Scientist: The starting design is a 64-residue minibinder against a DUF2812 domain-containing protein from Thermococcus.

Target: MAQKIKIVYYLYEVKDEPLGNYAKAVESKLGRFVRLVNPDEYTLMTNFKSILGTSKEAHVIEIRNDISRWFYLTKGVNDLETPKAAYEYEIGKEEALEAVFREIAEGSAHGKLGVDKFSAMLQLLLWGGFLFLSYLGYKNDELEWINSLLPLVLLLSGLIEGFRRGYKKRKK

Starting binder: SEEHIELLEKFMDLLIKLFVFQAQKILSGESKKRSPAEVVEEFIRRNLDEVVSLMRDYFRLMNQ

In silico complex, binder last:
Amino acid sequence: MAQKIKIVYYLYEVKDEPLGNYAKAVESKLGRFVRLVNPDEYTLMTNFKSILGTSKEAHVIEIRNDISRWFYLTKGVNDLETPKAAYEYEIGKEEALEAVFREIAEGSAHGKLGVDKFSAMLQLLLWGGFLFLSYLGYKNDELEWINSLLPLVLLLSGLIEGFRRGYKKRKK
Amino acid sequence: SEEHIELLEKFMDLLIKLFVFQAQKILSGESKKRSPAEVVEEFIRRNLDEVVSLMRDYFRLMNQ
């Protein structure tokens, strides 16, 4: 491989609104593009290769909120607003290309857990922690004491779920 | 939003502190001398600023 492929990746995190409200503004700043809604790694990479063709550079623009991720693949970009982050990747090997798109598709390098996934993690922490305390209480003859904590655990679980549902309702 | 995630992070921090506190009371044997309500009250008292901040933010964000 004598030549490198350049991927210019832009990330826009759209706070507290549906992506459709923002999409029109982004699309007006692009040349020809392909829009992908919540693509997996394979779909994203395959469409990127198709858009790239024989060129040496193409752009990946992601807009996202806590629920959805929309991707724009294009070779023409005009006057985009300041992104949350921008990254440049220079790829000389196919394996490196796959690694970049795996990273982008998974979001692990570019974003935080959303409210929905974070809330689920908190429920696992709450119930896992309670189960651990129950085990510890059993080994120390304190099960009655731990059982009297169950109403508190149920209250905390309800607060977490109430927050998650309220957030999702407002985002619709 | 970033505010919603920050609230969940505060919730996580307090949960971890609560579980560590409760585990320490069990292992020290202090739980045999006190009711669960007394231990929870002590935890709240020691972390009052964080608890109040969490609850204030919770209801503020739920009422947006």

How does it sit?

Colleague: Nothing here is measured: the structures and outcomes all come from computational prediction. Two binder helices lie against a largely hydrophobic, helical surface. The first runs from the target's V115, F118 and F163 past L126 to L133 and L136. The connecting loop meets the target's E142 and W145, and the second helix returns past L152 and L159 to F163.

Scientist: Taking the start as the incumbent, the best design so far, what does S31R do?

Colleague: Predicted affinity hardly moves. The loop serine hydrogen-bonds to the target's E142 and touches W145. Arginine keeps only the W145 contact, forming no salt bridge despite the nearby acid. The incumbent stays.

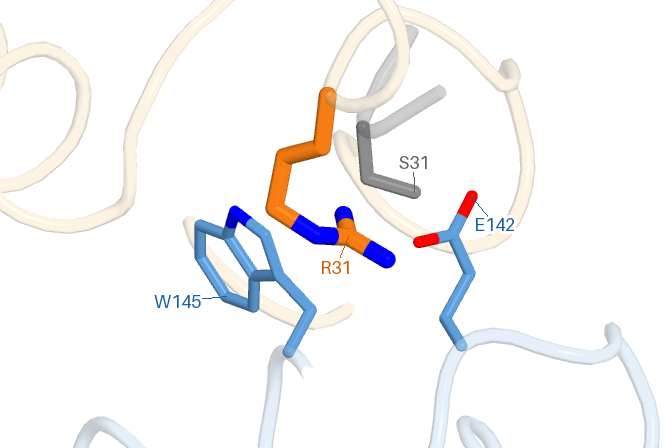
S31R beside the target's E142 and W145, with the old side chain gray, the new one orange and target residues blue. In every panel, a dashed line is a polar contact in that particular model; a bond that most other predictions lack is treated as absent in the text.

Scientist: What about H4D, early in the first helix?

Colleague: Predicted affinity rises sharply. Aspartate keeps histidine's contacts with the target's F163 and Y167 and adds a salt bridge to R170. Elsewhere, the binder's Y58 gains a hydrogen bond to the target's F163 backbone, while S1 loses one to Y167. Pairing opposite charges at the edge of the hydrophobic patch probably explains the gain. This mutant becomes the incumbent.

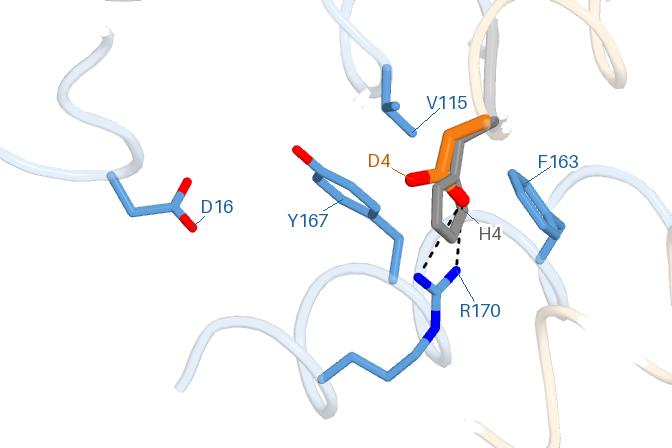
H4D with the target's F163, Y167 and R170.

Scientist: And F19Y, further along that helix?

Colleague: It ranks about level with the incumbent. Like phenylalanine, tyrosine lies against the target's L126, G129 and L133. It also reaches F130 and hydrogen-bonds to the L126 backbone, but these additions bring no clear benefit, so F19 stays.

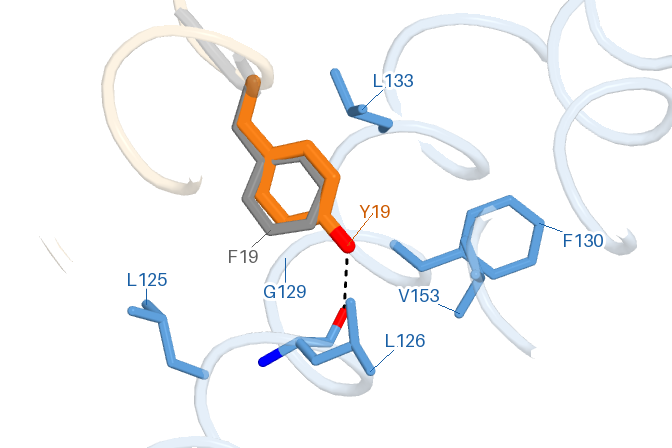
F19Y among the target's L126, G129, F130 and L133.

Scientist: How does Y58V fare in the second helix?

Colleague: The modelled interaction gets much weaker. Tyrosine rests against the target's L159 and F163 and hydrogen-bonds to their backbone. Valine, short and lacking a hydroxyl, makes no lasting contact, and the binder's F11, P36 and V40 lose contacts too. Y58 seems to anchor this helix, and it is kept.

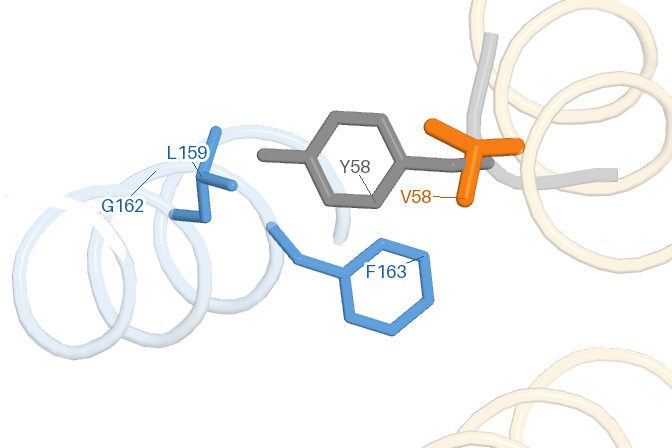
Y58V near the target's L159, G162 and F163.

Scientist: What happens with L15F?

Colleague: There is little change in predicted affinity. Leucine touches the target's L125 and L126, and the ring extends that to L122, L156 and I160. However, the binder's F11 loses L156 and its I16 loses L125, so the extra bulk may just redistribute the packing. Leucine remains.

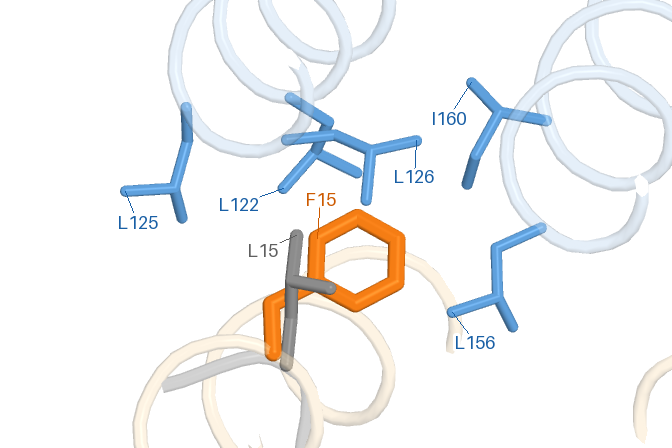
L15F among the target's L122, L125, L126, L156 and I160.

Scientist: And the pair F11D/F19W?

Colleague: That mutant ranks far lower and is dropped. In the incumbent, F11 nestles among the target's L122, L156, L159 and I160, and F19 covers L126, G129 and L133. The mutant cannot be placed reliably, so its contacts are unknown. Burying a charge at position 11 would be costly, and tryptophan might crowd position 19, but the effects cannot be separated.

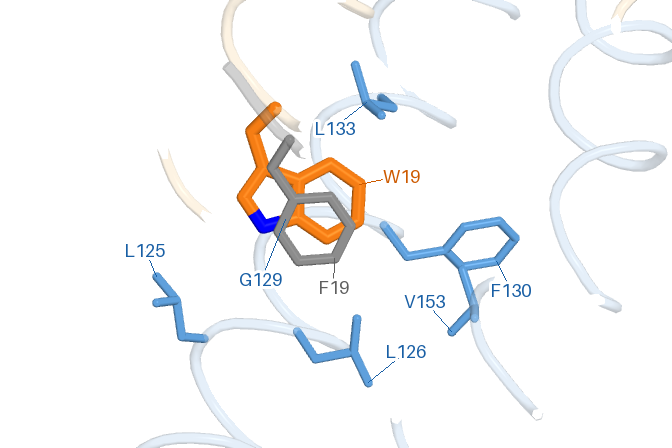
F19W, one substitution of the pair, with the target's L126, G129, F130 and L133.

Scientist: What does D4E/E9H give?

Colleague: Predicted affinity falls. Glutamate retains the contacts with the target's F163 and Y167 and the bridge to R170, while histidine touches F118 as E9 does. The binder's Y58 loses its hydrogen bond to the F163 backbone, but the contacts don't show which substitution is responsible. Neither is kept.

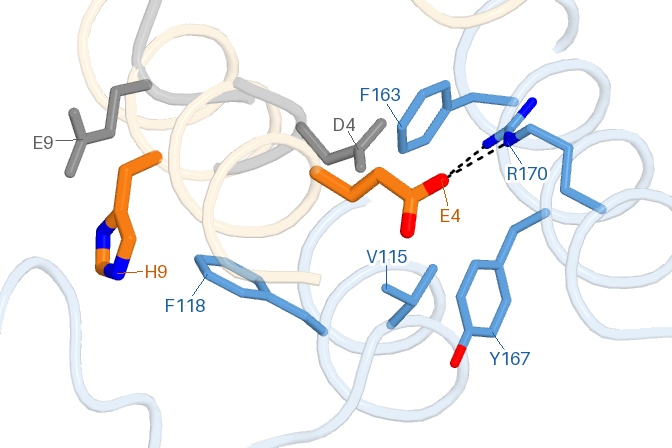
D4E/E9H with the target's F118, F163, Y167 and R170.

Scientist: Back at position 19, how about F19M?

Colleague: The modelled interaction is about as strong as before. Methionine covers the same target residues, L126, G129 and L133, which suggests a flexible hydrophobic chain can stand in for the ring. The incumbent is unchanged.

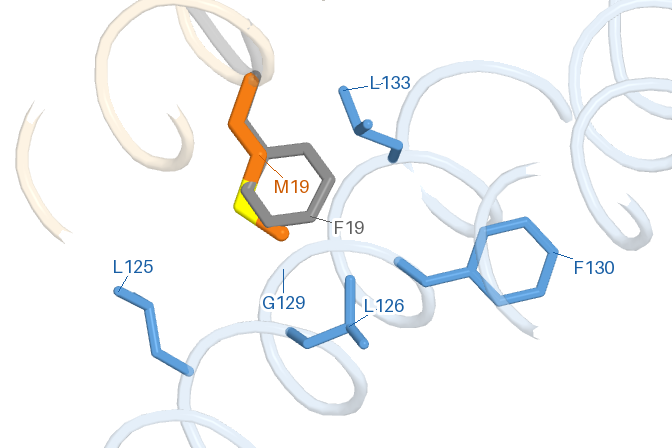
F19M against the target's L126, G129 and L133.

Scientist: And next door, L18F?

Colleague: This one ranks higher. Leucine only grazes the target's L152 and L156, whereas phenylalanine settles against L152, plausibly filling spare room. The binder's S31 also gains contacts with the target's E142 and W145. The binder's I16 loses L125, and Y58 loses its bond to the F163 backbone, so that bond appears dispensable. The incumbent is now H4D/L18F.

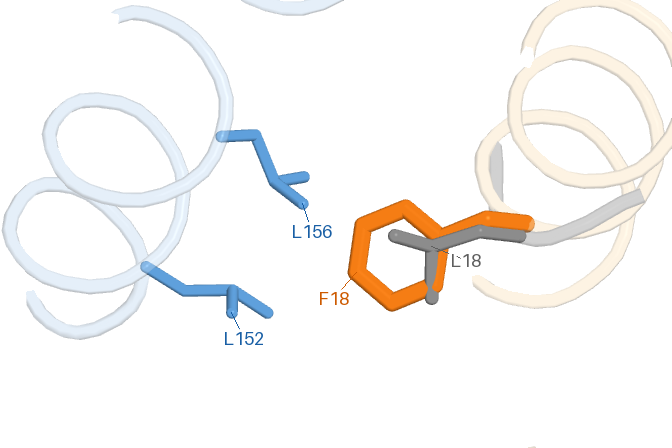
L18F beside the target's L152 and L156.

Scientist: What comes of L7F?

Colleague: Predicted affinity holds roughly steady. Either side chain touches only the target's F163, so the ring finds no new partner. L7 stays.

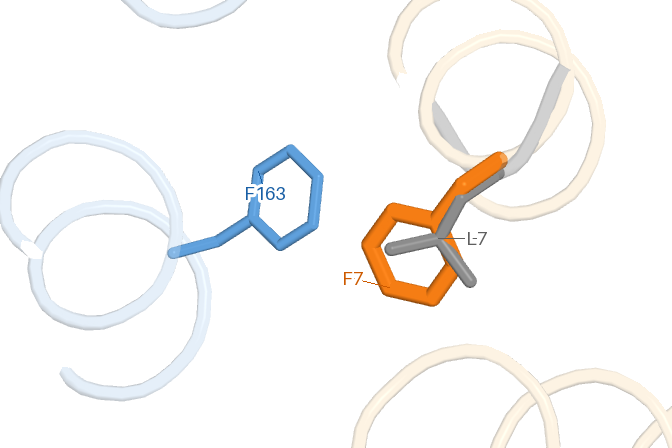
L7F next to the target's F163.

Scientist: And L8F/L15F?

Colleague: The mutant ranks far below the incumbent and is set aside. F8 meets the same target residues as leucine, V115, F118, L122 and F163, and F15 again spreads to L122, L156 and I160. But the binder's D4 loses F163 and its bridge to R170, and I5 loses G114. L15F alone was neutral in an earlier background, so I suspect that F8, or the two rings together, pushes this end of the helix out of place.

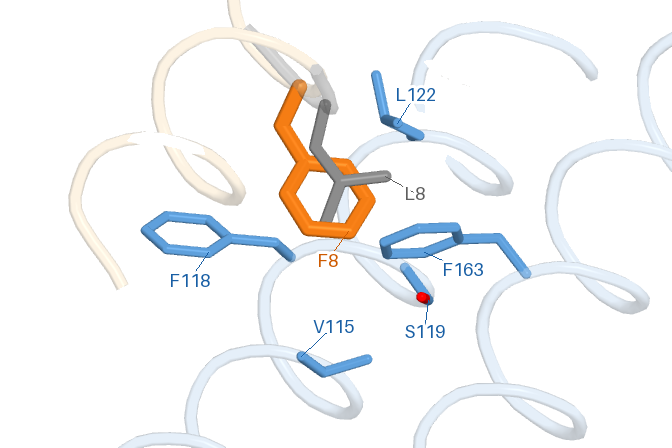
L8F, one substitution of the pair, among the target's V115, F118, L122 and F163.

Scientist: How does Q22L/R34F do?

Colleague: The modelled interaction gets stronger. Leucine at 22 keeps glutamine's contacts with the target's L133, W145 and L149, and may suit those nonpolar neighbours better than an amide does. Loop position 34 hydrogen-bonds to W145 through its backbone either way. The binder's I26 also picks up the target's G137 and E142. Neither substitution appears alone, so the credit goes to the pair, and both join the incumbent.

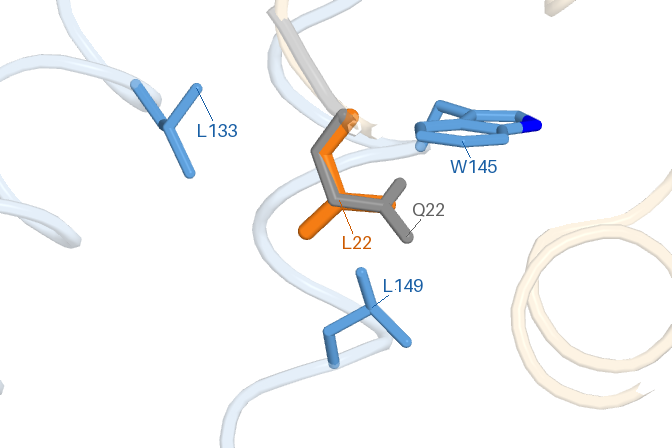
Q22L, one substitution of the pair, with the target's L133, W145 and L149.

Scientist: What about L8R?

Colleague: Predicted affinity falls steeply. Arginine still touches the target's V115, F118 and F163 but gives up L122. The binder's I5 loses V115 and F118, and E9 loses F118. A charge probably fits poorly in this hydrophobic pocket and unsettles the adjoining turns. Leucine is retained.

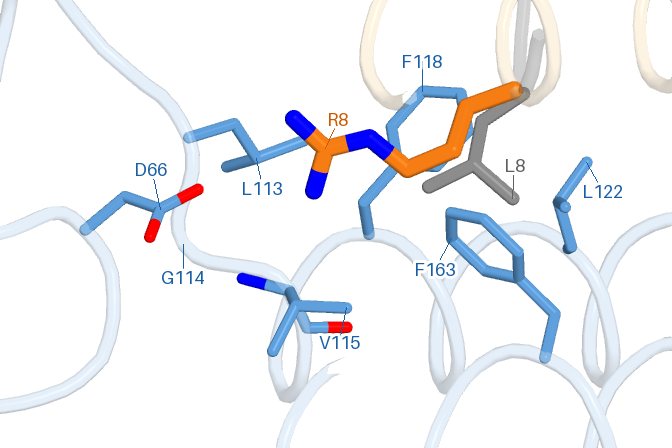
L8R with the target's V115, F118, L122 and F163.

Scientist: And D4K?

Colleague: It ranks lower. Lysine touches the target's V115 and F163 but loses Y167 and the salt bridge to R170, and the backbone of the binder's L61 also lets go of R170. That fits a preference for negative charge beside this arginine. D4 stays.

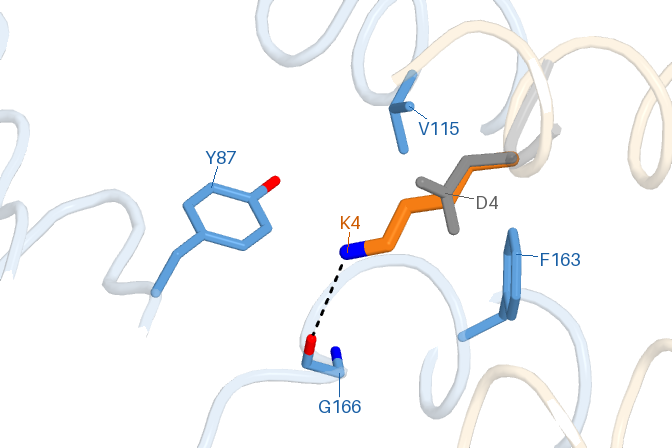
D4K near the target's V115, F163 and G166, with the old binder laid onto the new pose.

Scientist: What is the effect of L7T/K32R?

Colleague: The ranking is essentially unchanged. Threonine still touches the target's F163. In the loop, arginine preserves lysine's salt bridge to the target's E142 and adds a hydrogen bond to the N140 backbone, while the binder's I26 loses E142. The pair seems tolerated, but is not adopted.

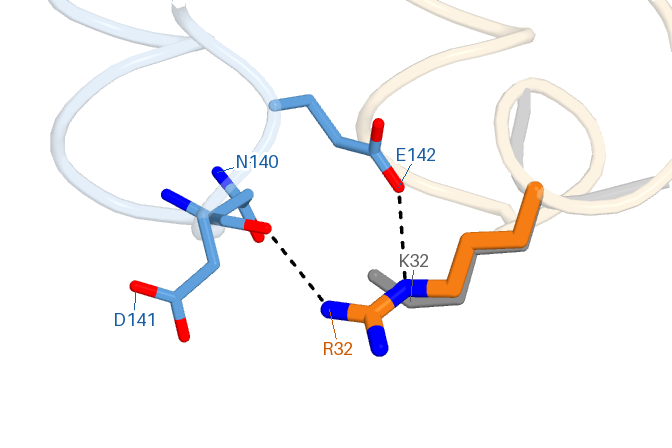
K32R, one substitution of the pair, by the target's N140, D141 and E142, with the old binder laid onto the new pose.

Scientist: And L8D/L22I?

Colleague: The modelled interaction gets far weaker. Aspartate leaves the target's V115, F118 and L122, keeping F163 and hydrogen-bonding to H110. The binder's I5 and E9 lose contacts just as with L8R. Isoleucine at 22 keeps the target's L133, W145 and L149, so the charge at 8 is the likelier cause, though it isn't isolated. Neither is carried forward.

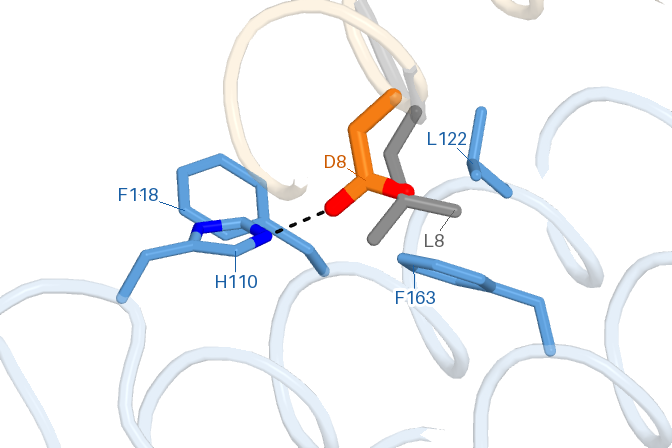
L8D, one substitution of the pair, with the target's H110, F118, L122 and F163, and the old binder laid onto the new pose.

Scientist: What does L8A do?

Colleague: Predicted affinity falls. Alanine keeps the target's F118 and F163 but no longer reaches V115 or L122, and the binder's I5 loses V115 too. It presumably underfills the pocket, which costs less than the charge in L8R. The incumbent stands.

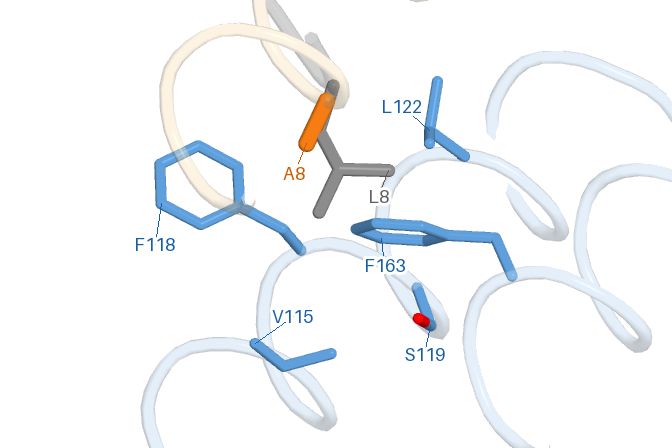
L8A among the target's V115, F118, L122 and F163.

Scientist: Which design comes out best overall?

Colleague: H4D/L18F/Q22L/R34F, which ranks far above the start and has a confidently predicted interface.

Final binder: SEEDIELLEKFMDLLIKFFVFLAQKILSGESKKFSPAEVVEEFIRRNLDEVVSLMRDYFRLMNQ

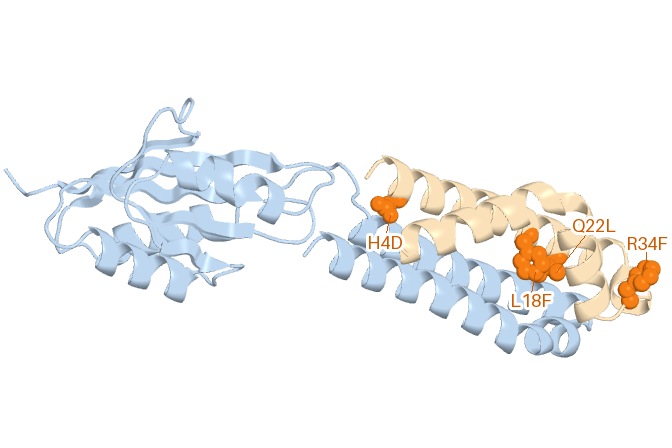
The whole final complex, with the target pale blue, the binder pale orange and side chains that differ from the start as orange spheres.

Scientist: So what does this target want from a binder?

Colleague: The predictions favor a hydrophobic helix face with charge pairing at its edge. Position 4 does best with aspartate opposite the target's R170. Position 8 prefers leucine among the target's V115, F118, L122 and F163, and position 58 prefers tyrosine against L159 and F163. Phenylalanine at 18 reaches the target's L152, and leucine at 22 is favored together with phenylalanine at 34.

The binder's F11, L15 and F19 continue the hydrophobic face, with phenylalanine tolerated at 15 and tyrosine or methionine at 19. Positions 7, 31 and 32 accept the changes tried without clear gain. The predictions argue against lysine at 4, valine at 58, and charged or very small residues at 8, as well as the pairs L8F/L15F, F11D/F19W and D4E/E9H. Extra contacts alone do not reliably raise predicted affinity, so a substitution should suit its surroundings and leave the neighbouring contacts largely intact.